# Antibody substitutions against a molybdopterin synthase sulfur carrier subunit

The target is the molybdopterin synthase sulfur carrier subunit from Secundilactobacillus.

Target sequence: MGGMTMQLKVKLFAMLREQLGETVTLNLGDKATAEAVKPALIERFPAAKPILETARLAINQDFVSDEAMTLAPGDEVALIPPVSGG

Starting antibody Fv, with heavy (H:) and light (L:) chains each numbered sequentially: VH: QVQLVQSGAEVKKPGASVKVSCKASGYNFRDNFLNWVRQAPGQGLEWMGWILPDFGVTNYAQKVQGRVTMTADTSTSTAYMDLRSLRSDDTAVYYCARHYYDDSSGYYTYLDVWGQGTTVTVSS VL: DIVMTQTPLSLSVTPGQPASISCKSSQSRVGYTGNDLLYWYLQKPGQPPQLLIYEASNRFSGVPDRFSGSGSGTDFTLKISRVEAEDVGIYYCMQLDKDSYTFGQGTKVEIK

Structure prediction before any mutation:
Amino acid sequence: MGGMTMQLKVKLFAMLREQLGETVTLNLGDKATAEAVKPALIERFPAAKPILETARLAINQDFVSDEAMTLAPGDEVALIPPVSGG
Amino acid sequence: QVQLVQSGAEVKKPGASVKVSCKASGYNFRDNFLNWVRQAPGQGLEWMGWILPDFGVTNYAQKVQGRVTMTADTSTSTAYMDLRSLRSDDTAVYYCARHYYDDSSGYYTYLDVWGQGTTVTVSS
Amino acid sequence: DIVMTQTPLSLSVTPGQPASISCKSSQSRVGYTGNDLLYWYLQKPGQPPQLLIYEASNRFSGVPDRFSGSGSGTDFTLKISRVEAEDVGIYYCMQLDKDSYTFGQGTKVEIK
């Protein structure tokens, strides 16, 4: 019945930082994977969808290559827009 | 005033490593990409990669992928570029340069401030 | 793969005369402002490069108004309306391609 949740702090940079602030806290399921991060941010901030869709997710100092990667509470997570914007 | 000050010249033998430092001042070092660009004698400019200091994420040019490590120490506002397995064609002047987002007039983006350069000579 | 081609590679100019440098890119790139992500740098002898023009046509702070950039898409031009002795050096165009930078070969400008 009651689901387990995990709080995840996502660091934001460049235009995302300007629009959404330095960090955003997400509440995700306890077995969430890297692929859940951008949809959760888009649901919360639909006006930022174009920038969020172009941004790259980085976890623990690496860009994500495996979107099925399970997130842990201690993971450092960032969304980094392209240097060029597209 | 924004400054990037680099470490001094290096002379290395083939197969060695070199670590060049770039100390930043006068701006938010943590939140701006820092780039490394090199220039072989008599040649043009060649981009090597960047680091985002606060998070530590990097992006390297294909030509140096596997031989370069870029790091940053946000407590000293200093970036480092470590190039391994040196070859004679790595002889160059190495520059650090700040990438800036100018949000005051519509999010213009440019590579504006450069360090003075560090000469690395690789010879037997 | 972006290829940046500058012409000419060398240019000798009589002081006070105009100069024009062409930069052609194999692909077009557009940034947040809708402008082409094309940049011009001057490297004076013994110095690091310095930014002249950003996003195709915008003069960087402190750059004299004798420098102007134009063009769009894949064809870009840097013009110097009256070349002065202090303008000697190597001019580079550069394009920002998503997360990486590509420089042209450079154009050496000399006074004759």
């Amino acid at each position: 019945m009651g689901g387990m949740t995990m709080q995840l702090k996502v660091k934001l940079f460049a235009m995302l930082r300007e629009q959404l602030g330095e960090t955003v806290t997400l509440n995700l399921g306890d077995k969430a994977t890297a692929e859940a991060v951008k949809p959760a941010l888009i649901e919360r901030f639909p006006a930022a969808k174009p920038i969020l869709e172009t941004a790259r997710l980085a976890i623990n100092q690496d860009f994500v290559s495996d979107e099925a990667m399970t997130l842990a509470p201690g993971d450092e997570v960032a969304l980094i827009p392209p240097v060029s914007g597209g | 005033q924004v400054q990037l000050v680099q470490s001094g010249a290096e002379v290395k033998k083939p197969g060695a490593s070199v670590k060049v430092s770039c100390k930043a001042s006068g701006y938010n070092f943590r939140d701006n990409f820092l780039n490394w660009v090199r220039q072989a004698p008599g040649q043009g400019l060649e981009w090597m990669g960047w680091i985002l200091p606060d998070f530590g994420v990097t992006n390297y040019a294909q030509k140096v992928q596997g031989r370069v490590t870029m790091t940053a120490d946000t407590s000293t506002s200093t970036a480092y570029m470590d190039l391994r397995s040196l070859r004679s064609d790595d002889t160059a002047v190495y520059y650090c340069a700040r990438h800036y987002y100018d949000d005051s007039s519509g999010y213009y983006t440019y590579l504006d401030v450069w360090g003075q350069g560090t000469t690395v000579t690789v010879s037997s | 793969d972006i290829v940046m081609t500058q012409t000419p590679l060398s240019l000798s100019v009589t002081p006070g005369q105009p100069a024009s440098i062409s930069c052609k890119s194999s692909q077009s790139r557009v940034g947040y402002t809708g402008n082409d992500l094309l940049y011009w740098y001057l490297q004076k002898p013994g110095q690091p490069p310095q930014l002249l023009i950003y996003e195709a046509s915008n003069r960087f702070s402190g750059v004299p108004d004798r420098f102007s950039g134009s063009g769009s898409g894949t064809d870009f031009t840097l013009k110097i309306s009256r070349v002065e002795a202090e303008d000697v050096g190597i001019y580079y165009c550069m394009q920002l391609d998503k997360d990486s930078y590509t420089f042209g070969q450079g154009t050496k400008v000399e006074i004759k």

All structures and outcomes here come from a structural model and remain unverified by measurement.

## Candidate 1: D to P at position H:54, F to Y at position H:55

In CDR-H2, H:D54 forms a salt bridge with target K11 and rests on F13 (residues without a prefix are the target's). H:F55 lies against F13, A58, Q61 and E76 to A78. Making these substitutions within the binding region is predicted to disfavor binding.

The model cannot place the variant reliably. Proline removes a charge and constrains the backbone, which may outweigh anything the tyrosine offers. The starting design remains the current lead.

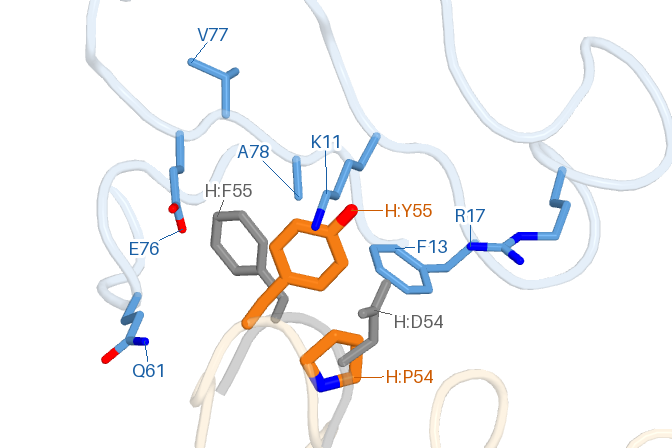
F to Y at H:55 and D to P at H:54 are overlaid on the earlier pose near K11, F13 and Q61, with old side chains gray, new ones orange and target residues blue. Dashes in these pictures mark polar contacts in a single prediction; the text follows the consensus of the predictions, so the two can differ.

## Candidate 2: L to I at position H:52, Y to R at position H:101, D to S at position L:99

H:L52 touches F13 and I80, H:Y101 touches A14 and V83, and L:D99 pairs with R56. The latter two also hydrogen-bond to the V83 backbone. Think of this trio as a predicted downgrade to binding.

No dependable pose emerges. Losing an aromatic ring and a salt bridge together could loosen the hold around V83.

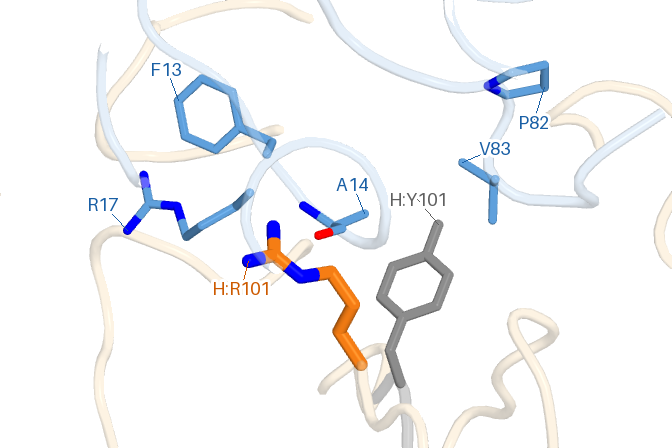
Y to R at H:101 is overlaid on the earlier pose near A14, R17 and V83.

## Candidate 3: L to V at position H:52, D to E at position L:99

These substitutions shorten the side chain on F13 and I80 and lengthen the acid paired with R56. Against the current lead, predicted affinity is lower.

The placement is uncertain. Valine may not reach the hydrophobic patch, but the two effects cannot be separated.

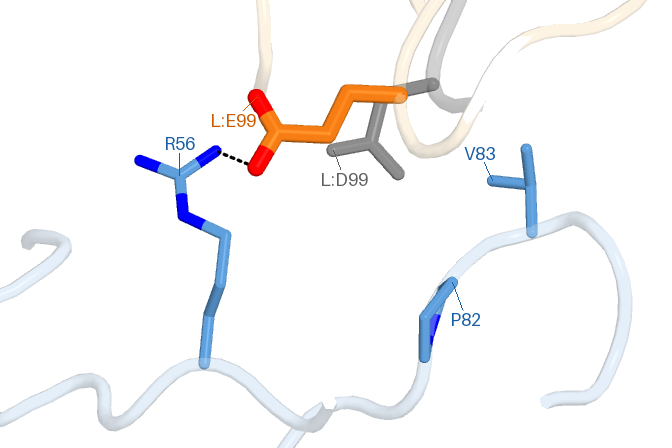
D to E at L:99 is shown with R56, P82 and V83.

## Candidate 4: Y to W at position H:101, D to V at position L:99

Both original residues hydrogen-bond to the V83 backbone, in the target's C-terminal tail. I'd call this pair a predicted loser for binding.

There is no trustworthy pose to inspect. Tryptophan lacks the hydroxyl and valine the carboxylate, so both bonds are plausibly lost.

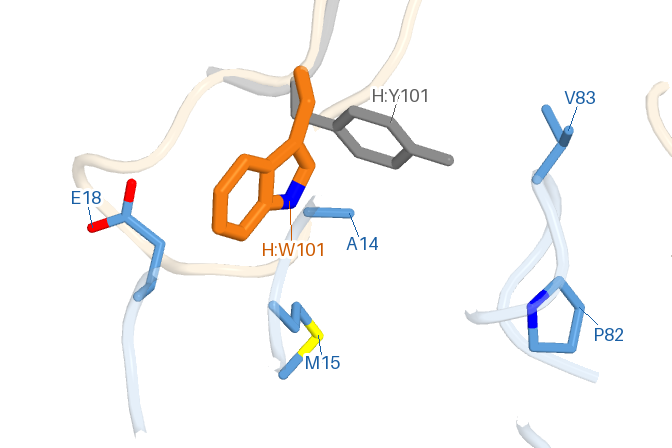
Y to W at H:101 is overlaid on the earlier pose near A14, M15 and V83.

## Candidate 5: D to E at position H:54, G to P at position L:31, D to F at position L:99

The aspartates pair with K11 and R56, respectively, while L:G31 grazes S84. On a quick pass, the set seems to hurt modelled binding.

The complex is poorly defined. Phenylalanine cannot pair with R56, and proline may distort CDR-L1.

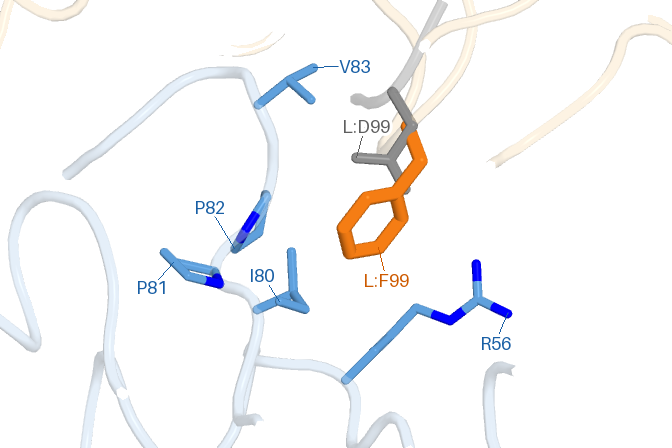
D to F at L:99 is shown with R56 and I80 to V83.

## Candidate 6: D to Q at position H:54, Y to W at position L:32

H:D54 supplies the charge opposite K11, and L:Y32 rests on G85. Compared with the current lead, this variant's computed binding is worse.

Again the pose is unresolved. Neutral glutamine gives up the salt bridge, a possible cause. The current lead is still the starting design.

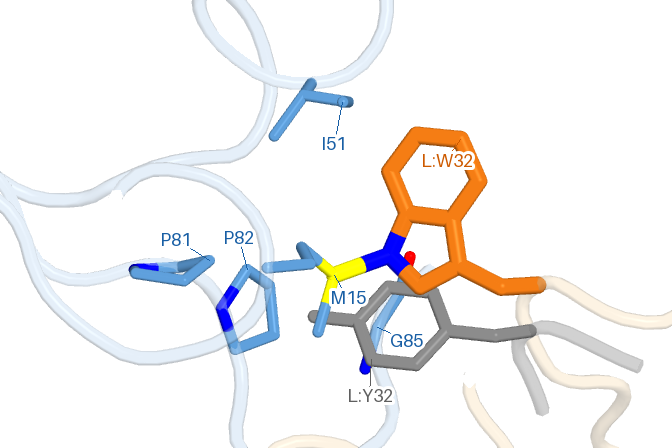
Y to W at L:32 is shown with M15, I51 and G85.

## Candidate 7: Y to W at position H:107, K to E at position L:98

In CDR-H3, H:Y107 contacts M15 and E18. In CDR-L3, L:K98 makes backbone hydrogen bonds with V83 and S84. Together, the substitutions are predicted to favor binding strongly.

H:W107 spans M15, G85 and G86, while L:E98 keeps the S84 bond. H:G106 gains a backbone bond to M15, H:Y108 reaches A14, and H:Y101 trades its V83 bond for one with E18. The broad indole likely suits the exposed glycine backbone, and an acid may suit the neighborhood of R56. Both substitutions carry forward into the current lead.

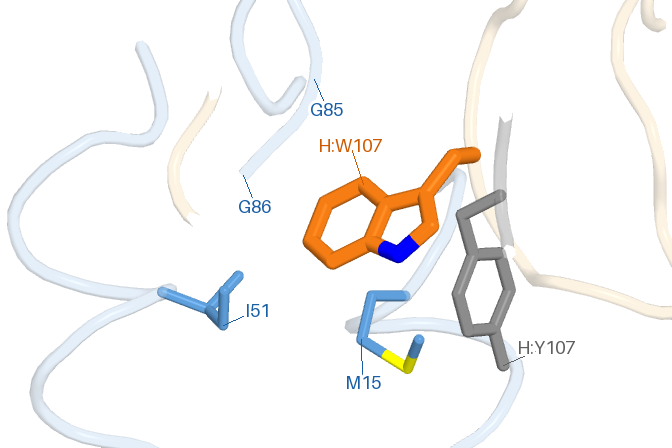
Y to W at H:107 is shown with M15, I51, G85 and G86, with the old binder overlaid on the new pose.

## Candidate 8: L to P at position H:52, F to E at position H:55, E to L at position L:98

H:L52 and H:F55 cover F13 and the nearby strands, and L:E98 bonds to S84. Think of this combination as a large predicted downgrade.

The model finds no convincing arrangement. Glutamate would put a charge on a largely nonpolar patch near E76, and proline may bend CDR-H2.

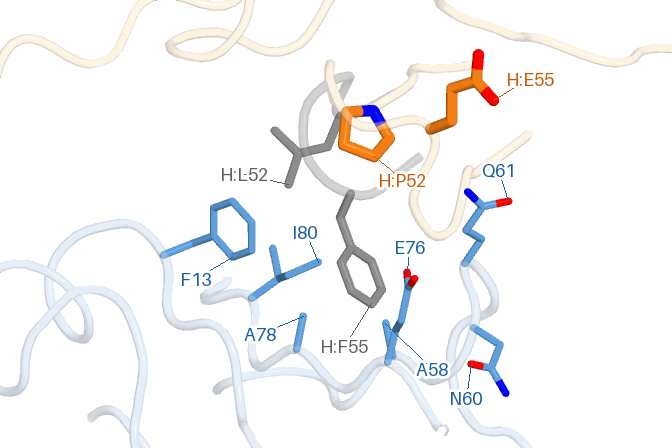
F to E at H:55 and L to P at H:52 are overlaid on the earlier pose near F13, E76 and I80.

## Candidate 9: G to S at position H:106, Y to F at position H:108, Y to V at position L:32

H:G106 bonds to the M15 backbone, H:Y108 touches A14 and V83, and L:Y32 now rests on G86. Predicted affinity comes out lower than the current lead's.

L:V32 still reaches G86, but both heavy-chain positions lose stable contact, and the bond from H:Y101 to E18 disappears. CDR-H3 may need glycine's flexibility or the tyrosine hydroxyl to sit properly.

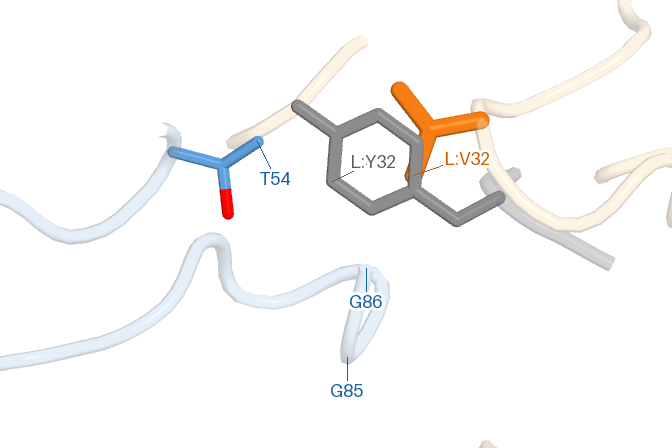
Y to V at L:32 is shown with T54, G85 and G86.

## Candidate 10: L to Y at position H:52, S to Y at position H:105, G to S at position H:106

H:L52 sits on F13 and I80, H:S105 brushes M15, and H:G106 bonds to it. I'd call this set a heavy loser for predicted binding.

H:Y52 adds contact with P81, but H:Y105 finds no lasting partner and H:S106 loses the backbone bond. H:D54 also parts from K11. The added bulk probably unsettles both loops.

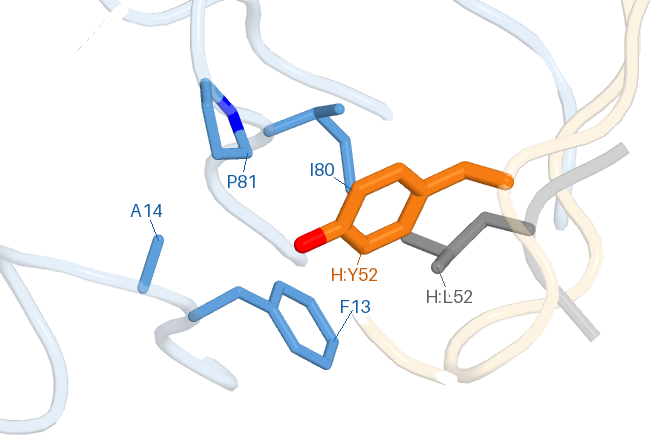
L to Y at H:52 is shown with F13, A14, I80 and P81.

## Candidate 11: F to Y at position H:55, T to S at position L:33

H:F55 fills the patch around A58 and A78, whereas L:T33 has no consistent target contact. At first look, the pair seems to help modelled binding.

H:Y55 keeps most of the packing and hydrogen-bonds to the backbone of A58, N60, Q61 and E76. L:S33 bonds to the G86 backbone, and L:Y32 reaches I51. Either site could explain the gain, and both substitutions join the current lead. This also suggests that tyrosine was not the main problem in candidate 1.

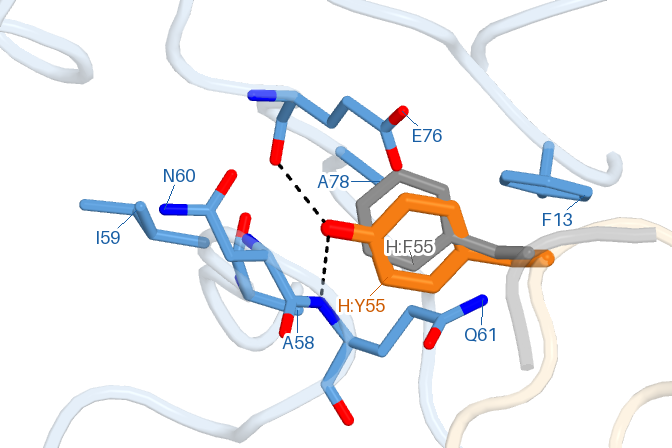
F to Y at H:55 is shown with F13, A58, N60, Q61 and E76.

## Candidate 12: Y to F at position H:55, W to S at position H:107

H:Y55 makes those backbone bonds, and H:W107 spans M15 and the terminal glycines. This variant's computed binding is far worse than the current lead's.

H:F55 keeps the packing without the bonds. H:S107 only skims M15, while H:G106 and H:Y108 lose their contacts. That wider loss suggests the tryptophan anchors CDR-H3.

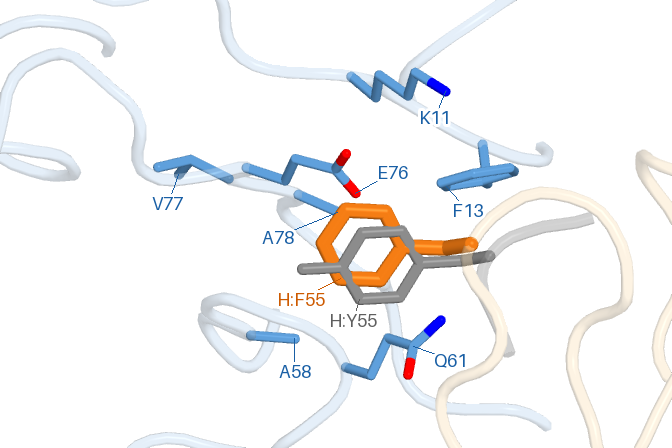
Y to F at H:55 is shown with F13, A58, Q61 and E76 to A78.

## Candidate 13: D to M at position H:54, G to R at position L:31, S to Q at position L:33

H:D54 now pairs with both K11 and R17 and touches F13. L:G31 grazes S84 and G85, and L:S33 bonds to G86. These substitutions are predicted to disfavor binding sharply.

The pose moves. H:M54 retains only F13, L:R31 leans on G85, and L:Q33 loses contact. Removing the acid between two positive residues is a likely contributor.

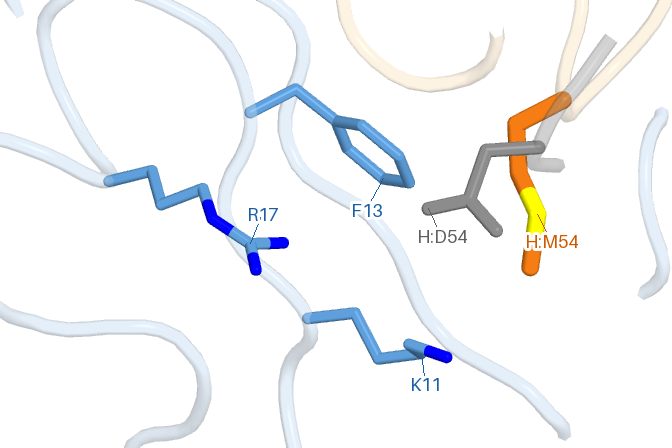
D to M at H:54 is shown with K11, F13 and R17.

## Candidate 14: F to Y at position H:33, D to P at position H:103, W to S at position H:107

H:F33 contacts V83, H:D103 lies at the edge of E18, and H:W107 covers M15, G85 and G86. Think of these as a major downgrade to expected binding.

No reliable pose results. As in candidate 12, losing the indole is a plausible cause, though either companion could add to it.

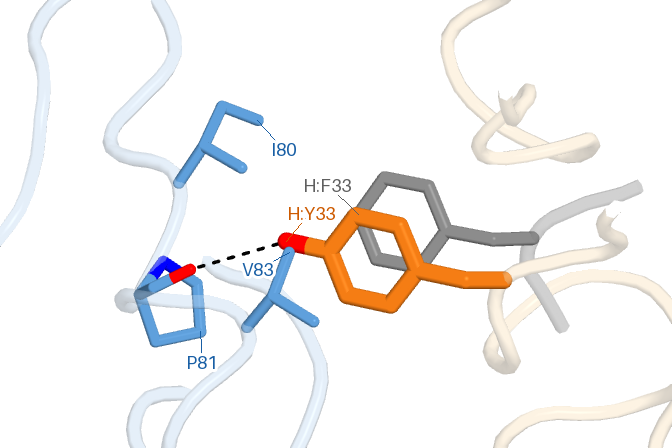
F to Y at H:33 is shown with I80, P81 and V83.

## Candidate 15: Y to F at position H:55, L to T at position L:37, D to E at position L:99

H:Y55 bonds to the backbone around Q61, L:L37 touches S84, and L:D99 pairs with R56. Relative to the current lead, predicted affinity is higher.

H:F55 gives up the hydrogen bonds but regains V77, L:T37 only brushes S84, and L:E99 has no persistent contact. In this model R56 pairs with L:E98, and L:Y32 gains a backbone bond to S84. The substituted residues' own contacts do not explain the gain, but the H:55 hydroxyl appears dispensable. All three substitutions enter the current lead.

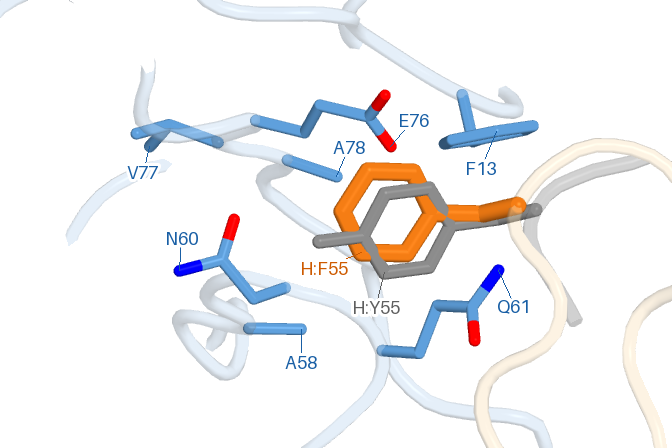
Y to F at H:55 is shown with F13, A58, N60, Q61 and E76 to A78.

## Candidate 16: V to T at position H:57, Y to R at position L:32, S to N at position L:33

H:V57 touches Q61 to F63 and I80. L:Y32 lies against P50, I51 and T54 and bonds to S84, while L:S33 grazes G86. I'd call this trio a loser by a wide predicted margin.

H:T57 loses D62, L:R32 keeps only T54, and L:N33 settles on G86. L:E98 also loses its backbone bond to R56. Polar replacements probably suit the nonpolar surfaces at I51 and F63 poorly.

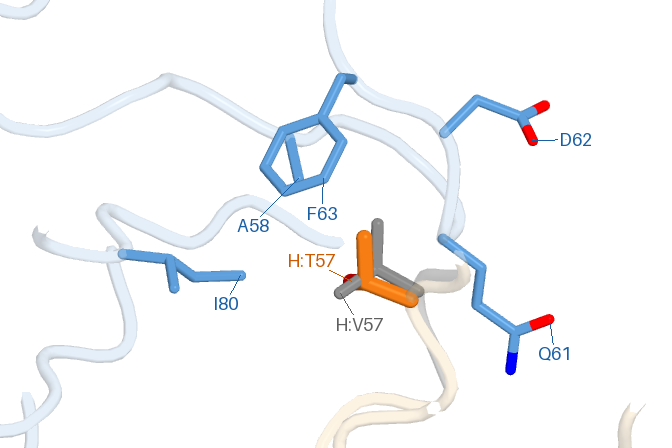
V to T at H:57 is shown with Q61, D62, F63 and I80.

## Candidate 17: L to Q at position L:96, Y to N at position L:101

L:L96 presses against S84, and L:Y101 lightly touches V83. On a quick pass, the pair seems to hurt modelled binding badly.

L:Q96 only skims the tail, L:N101 loses contact, and H:G106 loses its M15 bond. The original side chains may shape the pocket that holds the tail.

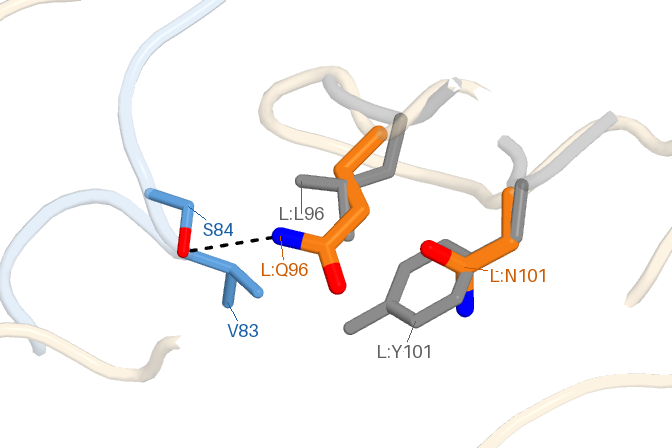
L to Q at L:96 and Y to N at L:101 are shown with V83 and S84.

## What the predictions favor

The best design is candidate 15, with a confidently modelled interface and predicted binding far better than the start. It carries Y to W at H:107, T to S at L:33, L to T at L:37, K to E at L:98 and D to E at L:99.

Final sequence: VH: QVQLVQSGAEVKKPGASVKVSCKASGYNFRDNFLNWVRQAPGQGLEWMGWILPDFGVTNYAQKVQGRVTMTADTSTSTAYMDLRSLRSDDTAVYYCARHYYDDSSGWYTYLDVWGQGTTVTVSS VL: DIVMTQTPLSLSVTPGQPASISCKSSQSRVGYSGNDTLYWYLQKPGQPPQLLIYEASNRFSGVPDRFSGSGSGTDFTLKISRVEAEDVGIYYCMQLDEESYTFGQGTKVEIK

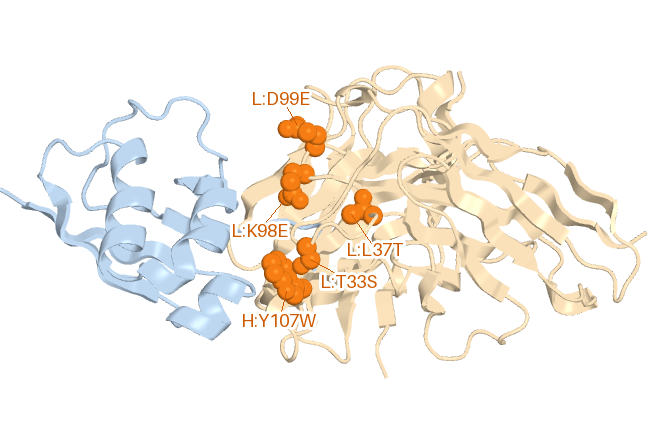
The final complex shows the target in pale blue, the binder in pale orange and side chains that differ from the start as orange spheres.

Every candidate combines substitutions, so preferences at single positions are inferences. The predictions favor enclosing the target's tail: a large aromatic at H:107 over M15, I51 and the terminal glycines, aromatics at H:33, H:50 and H:108 around V83, and leucine at L:96 against S84. Tyrosine at L:32 covers the helix at P50 to T54, while glycine at H:106 and tyrosine at H:101 hold M15 and E18.

The patch around F13, F63, A78 and I80 favors leucine at H:52, an aromatic ring at H:55 and valine at H:57. Acids suit the positive residues, with H:D54 facing K11 and R17, H:D31 facing R17, and L:E98 facing R56.

The predictions argue against shrinking H:107, replacing H:D54 or H:G106, putting proline in CDR-H2, and swapping the nonpolar packing residues for small polar or charged ones.